The starting design is a nanobody against a DUF3140 domain-containing protein from Streptomyces.

Target sequence: MWWDDEPCWEANVTSYPSLTRALAETLVDVLWFIEGSEDEQIDPDDAVKVLEGVAHRVTSLSDAQRHELAMLVGEMAAAETDPSRRQFLKQFPEGFGLVDDAP

Starting nanobody: QVQLVETGGGLVQPGGSLRLSCTASGFLFLRTYLNWVRQAPGKGLEWLSGIRQRDGTTYYADSVKGRFTISRDNAKNTLYLQMNSLQPDDTAVYFCARTARPGDIRSFAYWGQGTQVTVSS

Computed backbone of the complex, before any changes:
Amino acid sequence: MWWDDEPCWEANVTSYPSLTRALAETLVDVLWFIEGSEDEQIDPDDAVKVLEGVAHRVTSLSDAQRHELAMLVGEMAAAETDPSRRQFLKQFPEGFGLVDDAP
Amino acid sequence: QVQLVETGGGLVQPGGSLRLSCTASGFLFLRTYLNWVRQAPGKGLEWLSGIRQRDGTTYYADSVKGRFTISRDNAKNTLYLQMNSLQPDDTAVYFCARTARPGDIRSFAYWGQGTQVTVSS
């Protein structure tokens, strides 16, 4: 029961600040489902092919676009209440090539 | 792309210990596994151990249970293999590999260049 004296329901759930934010959240949800799936749900070779395809496309982003996506994912991580999903979000920039690797 | 670089090999006396490291970079997805595999002179590949990225679940071949321990340091993206009670038949080139399934040679899509371990008196 959440009829506290809170402000009205945040419009962010029904209206996103930007198309980019909406697509990033959608992408994260799909990847979370794949990363969390069991071998019986999604064939392991197929799951890896999809994940690699997404990561490869992310490498086509500019540095500015990668930083923007990494920042959005960081905001999602900060707001995430489920510990497992929060850890996935924290690891997402490195796992999908959004951060620079300096040898 | 995924890059895997093994280090820590060398010469050790029988009964000795050695810790191998594998530094990983690139797309390491939580769904995948990091593995240690070895190839002794003139022999085929032998899977030794694996660890699932998502939750750290570990797997071992019967031949190394109790002597070898797989671990990782997520902050450094580094996989380790602690090898104890080494014997001459542990002499091999040791590789780390990312796979879709633990121990499935057919899914070894990315490999390091290997590090030589030699056990002799």

Residues are numbered sequentially along each chain, not by an antibody scheme. All structures and binding outcomes here are computer predictions, not measurements.

The nanobody sits on a largely helical surface. In CDR1, F27 and F29 lie against a patch that includes the target's L51, A55 and F96, while L30 and R31 meet the region around its E35. R54 of CDR2 pairs with the target's E38. In CDR3, R98 pairs with the target's E52, and R101 with its D43 and D45. Each mutant is made from and compared with the best design so far, the incumbent.

## L28T

What happens when L28 in CDR1 becomes a small, polar threonine?

L28T is computed to be neutral, and the incumbent stays. Leucine only grazes the target's G95. Threonine forms a backbone-to-backbone hydrogen bond with it, and the binder's R31 gains contact with the target's L51, but these additions bring no clear benefit.

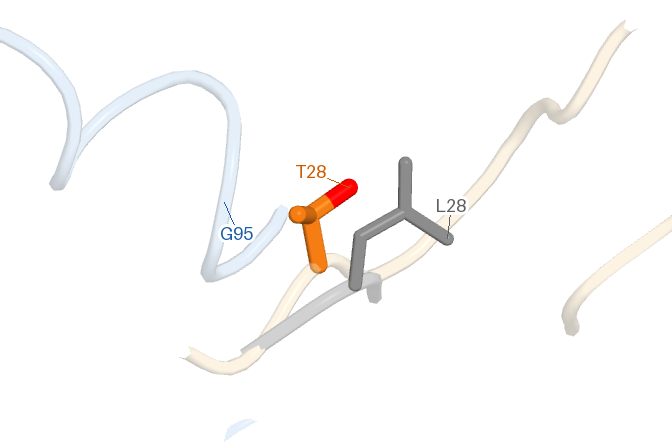
L28T beside the target's G95, with the old side chain in gray, the new one in orange and the target in blue. Throughout, dashed lines are the polar contacts of just the one model drawn; the text goes by what most predictions agree on, which may be fewer bonds.

## A100R

How does a long, positive side chain fare in place of A100 in CDR3?

A100R is expected to hurt and is dropped. Alanine rests against the target's P44. The mutant has no reliably predicted pose, so its contacts are unknown, though arginine may simply be too large for this spot.

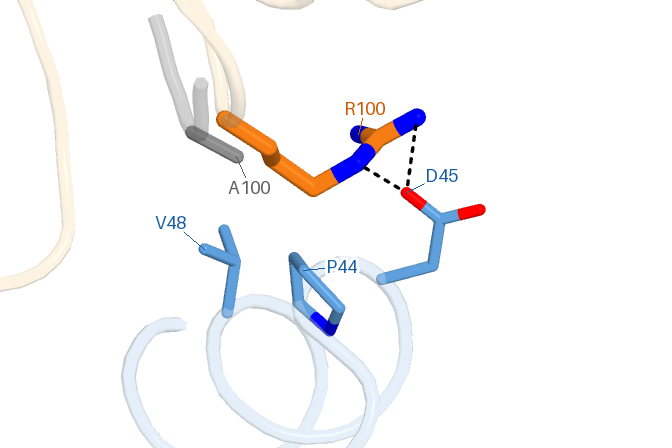
A100R with the target's P44, D45 and V48.

## F29H

What follows from exchanging the ring of F29 in CDR1 for histidine's?

The exchange is computed to be unfavorable. Phenylalanine touches the target's L51, E52, A55 and F96, of which histidine keeps only L51. The smaller, more polar ring probably fills this mostly nonpolar patch less well, and new contacts from the binder's L28 and A100 do not compensate.

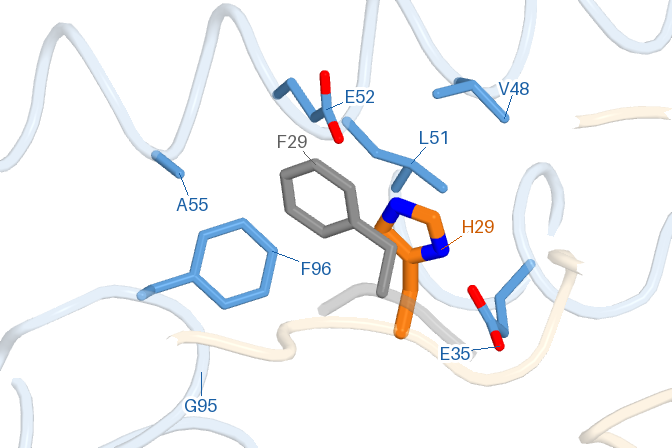
F29H among target residues including L51, E52, A55 and F96.

## L30D

What does a negative charge do at L30 in CDR1?

L30D is expected to hurt. The backbone hydrogen bond to the target's E35 survives, but leucine's packing against E35 and F88 is gone, and aspartate puts a like charge beside E35. The binder's D104 also ends up near the target's D45. Lost packing and repulsion may both contribute.

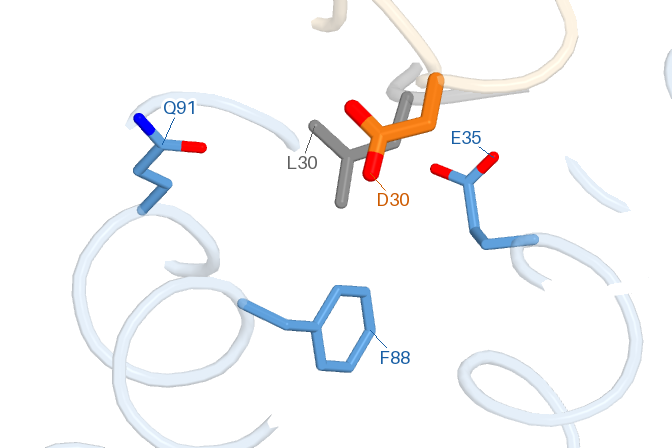
L30D with the target's E35, F88 and Q91.

## L28M

How does flexible methionine compare with the binder's L28?

No real change is expected from L28M, so leucine stays. Both side chains merely brush the target's G95. Elsewhere, the binder's F27 picks up the target's H56 and the binder's R31 its L51, without an evident payoff.

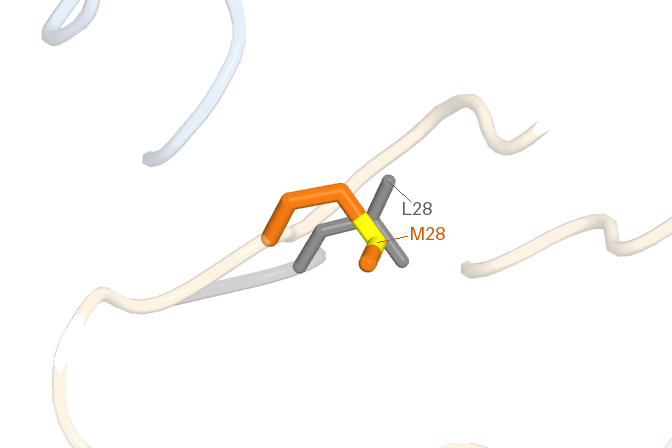
L28M, with no target residue close enough to be drawn.

## G26A

What is the effect of adding a methyl group to G26 in CDR1?

G26A is computed to be unfavorable. Glycine skims the target's E94 and D101, whereas alanine skims G95, and the binder's neighboring F27 loses the target's G97. Glycine permits backbone shapes that other residues resist, so the loop may need that freedom to seat F27.

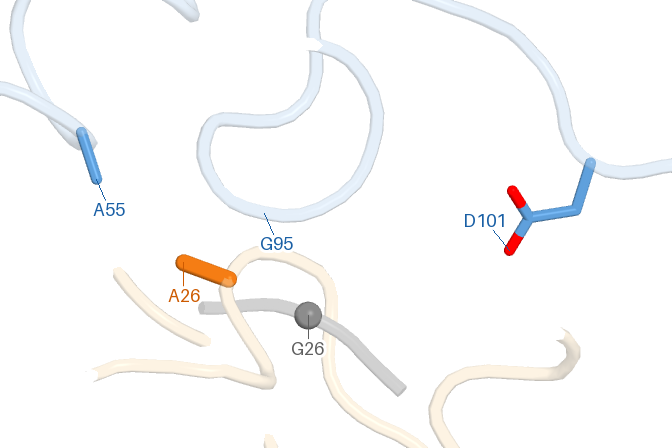
G26A with the target's A55, G95 and D101.

## R31N

How does the design respond when R31 in CDR1 becomes asparagine?

R31N is expected to hurt badly. Arginine hydrogen-bonds to the target's backbone at I34, S37 and I42, also bonds to the S37 side chain, and forms a salt bridge with D39. The mutant cannot be placed with confidence, but a short, neutral side chain presumably cannot span that network.

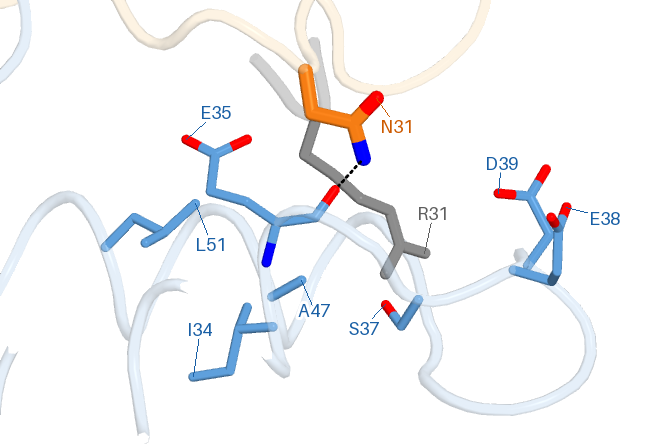
R31N with target residues including I34, E35, S37 and D39.

## R31Q

And what of glutamine, one carbon longer than asparagine, at the binder's R31?

R31Q is also computed to be unfavorable, though less severely. Glutamine keeps the backbone hydrogen bond to the target's E35 and the contact with A47, but loses arginine's side-chain hydrogen bonds and salt bridge. The binder's F29 also loses the target's A55, while the binder's R52 gains a salt bridge to E38 on the target. Both reach and charge seem to matter at position 31.

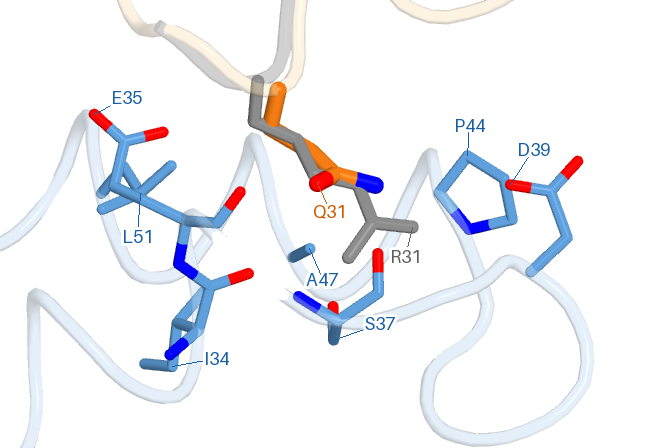
R31Q with target residues including E35, S37, D39 and A47.

## R54Y

What comes of placing tyrosine at R54 in CDR2?

This mutation is expected to hurt. Arginine hydrogen-bonds to the target's backbone at E35, G36 and S37 and pairs with E38. Tyrosine only leans against the target's W32, E35 and G36, although the binder's R52 takes over the salt bridge. A target helix ends here, and its exposed carbonyl oxygens probably suit a positive hydrogen-bond donor better than a ring.

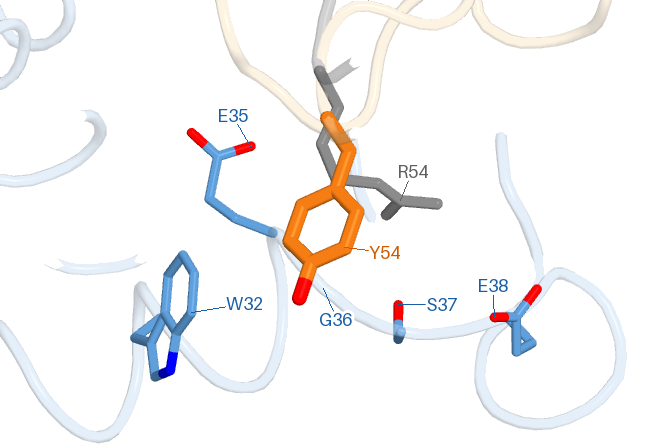
R54Y with the target's W32, E35, G36, S37 and E38.

## L28F

How does an aromatic ring fare at the binder's L28?

L28F is expected to help, and this mutant becomes the incumbent. A glancing contact with the target's G95 becomes a backbone-to-backbone hydrogen bond, and the binder's F27 and R31 gain the target's H56 and L51, respectively. Yet each of these contacts appears with threonine or methionine to no effect, so none alone explains the gain. Their combination may count, or the ring may steady the loop.

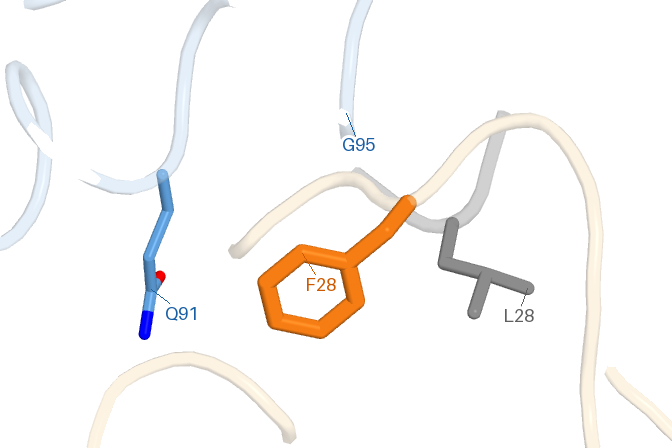
L28F with the target's Q91 and G95.

## R101I

What happens when R101 in CDR3 gives way to nonpolar isoleucine?

R101I is computed to be strongly unfavorable. Isoleucine still touches the target's P44, but the salt bridges to D43 and D45 vanish. A new hydrogen bond from the binder's Y110 to the target's E52 does not make up for them. Charge pairing appears to be this arginine's main contribution.

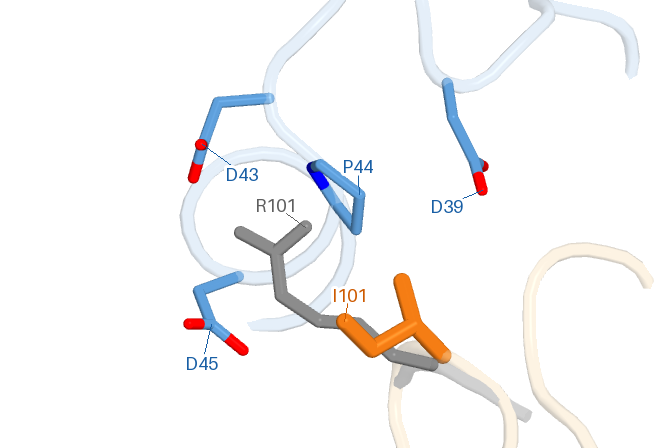
R101I with the target's D39, D43, P44 and D45.

## F29Y

What does adding a hydroxyl to the binder's F29 do?

F29Y is expected to hurt. Tyrosine meets the same target residues, L51, E52, A55 and F96, so its contacts do not explain the result. The binder's F28 and Y110 gain contacts, while its L30 loses the target's F88. Burying a polar hydroxyl in a mostly nonpolar site may be the cost.

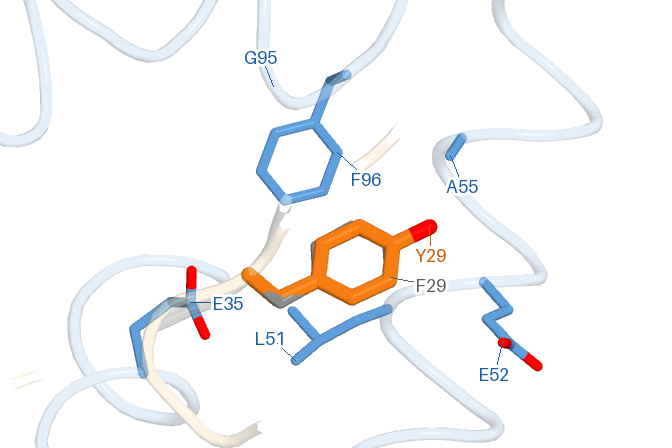
F29Y among target residues including L51, E52, A55 and F96.

## Q53W

How does the design take a bulky tryptophan at Q53 in CDR2?

The computed effect of Q53W is unfavorable. Neither residue holds a lasting contact with the target, and the binder's R31 and Y110 even gain hydrogen bonds, to the target's S37 and E52. The contacts leave this outcome unexplained.

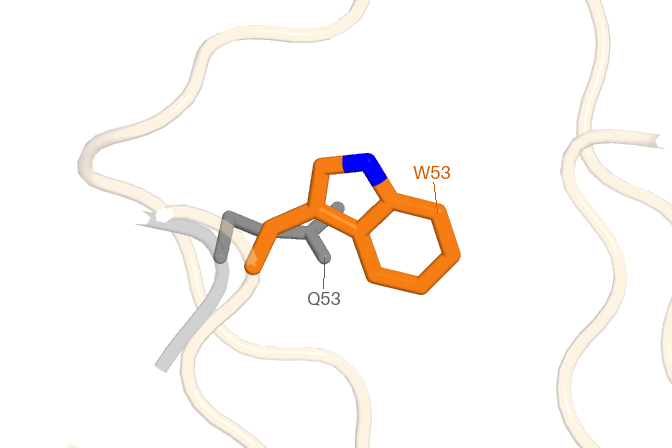
Q53W, with no target residue near enough to be drawn.

## F29W

What about tryptophan in place of the binder's F29?

F29W is expected to hurt a great deal. Tryptophan keeps phenylalanine's partners and adds the target's G95, but its neighbors suffer. The binder's G26 and F28 lose their backbone hydrogen bonds to the target's D101 and G95, and the binder's F27 loses the target's H56. The larger ring probably pushes this stretch of CDR1 out of place.

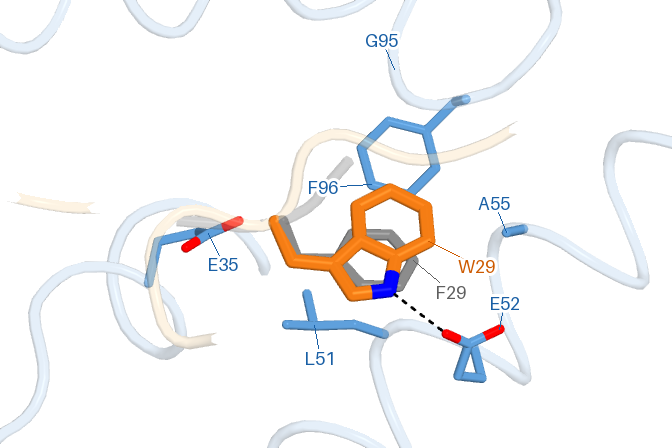
F29W among target residues including L51, A55, G95 and F96.

## R31Q with F28 present

How does R31Q fare now that the incumbent carries L28F?

It is again computed to be unfavorable. Glutamine keeps the backbone hydrogen bond to the target's E35 and touches A47 and L51, but the bonds to I34, S37 and I42 and the salt bridge to D39 are lost. The binder's F28 apparently cannot stand in for this polar network.

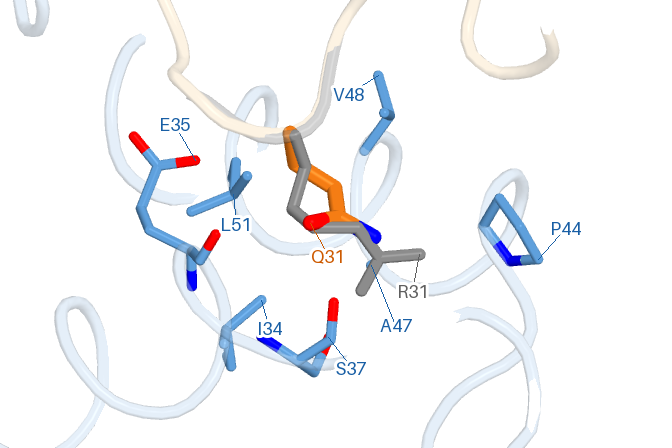
R31Q with target residues including I34, E35, S37, A47 and L51.

## F108R

What results from trading F108 in CDR3 for arginine?

F108R is computed to be favorable and joins L28F in the incumbent. Phenylalanine has no stable contact with the target, whereas arginine lies along the target's D45, V48 and K49 and forms a salt bridge with E52. The binder's S107 also gains a hydrogen bond to the target's D45. These additions seem to outweigh the contacts that the binder's F27 and L30 lose with the target's H56 and F88.

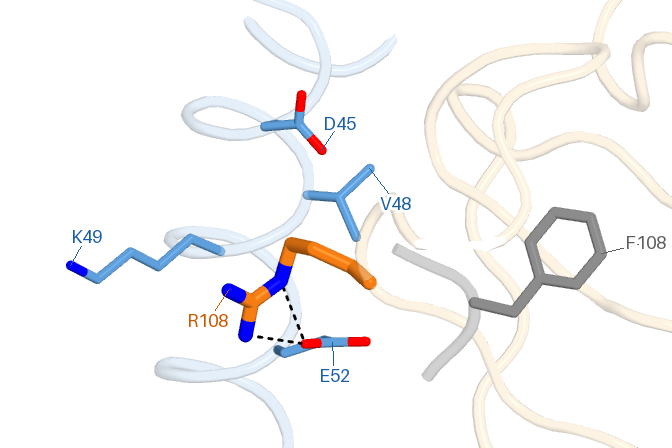
F108R, with the old binder laid onto the new pose, beside the target's D45, V48, K49 and E52.

## I105L

What changes when I105 in CDR3 becomes its isomer, leucine?

I105L is expected to make little difference, and the incumbent stands. Neither side chain engages the target consistently, which fits the indifference to so conservative a swap.

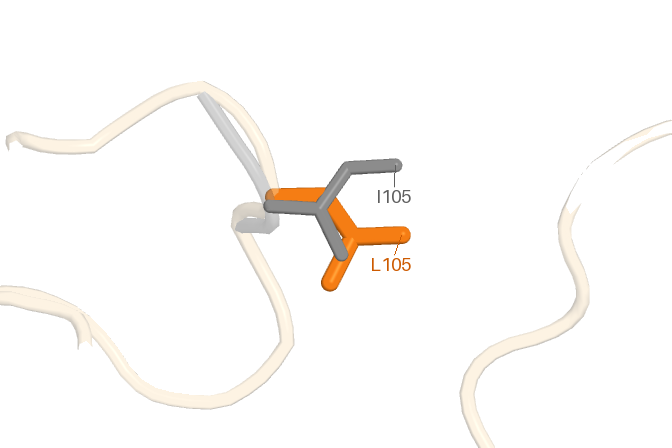
I105L, with no target residue close enough to be drawn.

## The best design and what the target wants

The best design is L28F/F108R: QVQLVETGGGLVQPGGSLRLSCTASGFFFLRTYLNWVRQAPGKGLEWLSGIRQRDGTTYYADSVKGRFTISRDNAKNTLYLQMNSLQPDDTAVYFCARTARPGDIRSRAYWGQGTQVTVSS

It is predicted to bind far better than the starting design, although confidence in the modelled interface is only moderate.

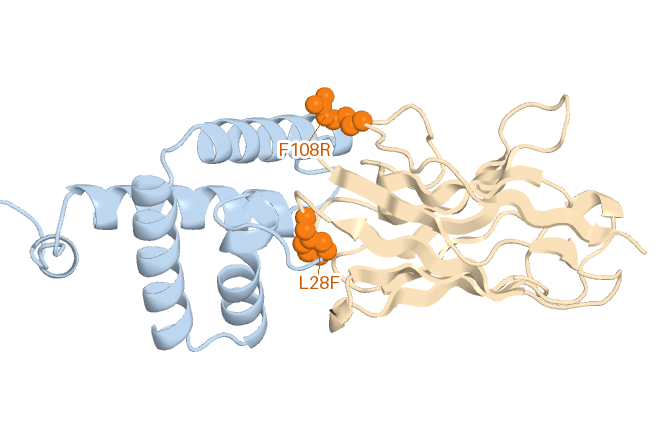
The whole final complex, with the target in pale blue, the binder in pale orange and the side chains of L28F/F108R as orange spheres.

The predictions favor a binder that meets this target's acidic surface with well-placed arginines. R31 and R54 reach the helix end and loop around the target's E35 to D39, combining salt bridges with hydrogen bonds to its backbone. The binder's R101 pairs with the target's D43 and D45, and its R108 joins R98, which is untested here, at the target's E52.

At the nonpolar patch, the predictions favor a close fit from CDR1: glycine at 26, phenylalanine at 28 beside the untested F27, and phenylalanine at 29 over histidine, tyrosine or tryptophan. They weigh against replacing the binder's R31, R54 or R101 with the neutral residues tried, putting an acid at position 30, or placing tryptophan at 53. Positive charge also needs the right location, since small alanine is preferred to arginine at position 100.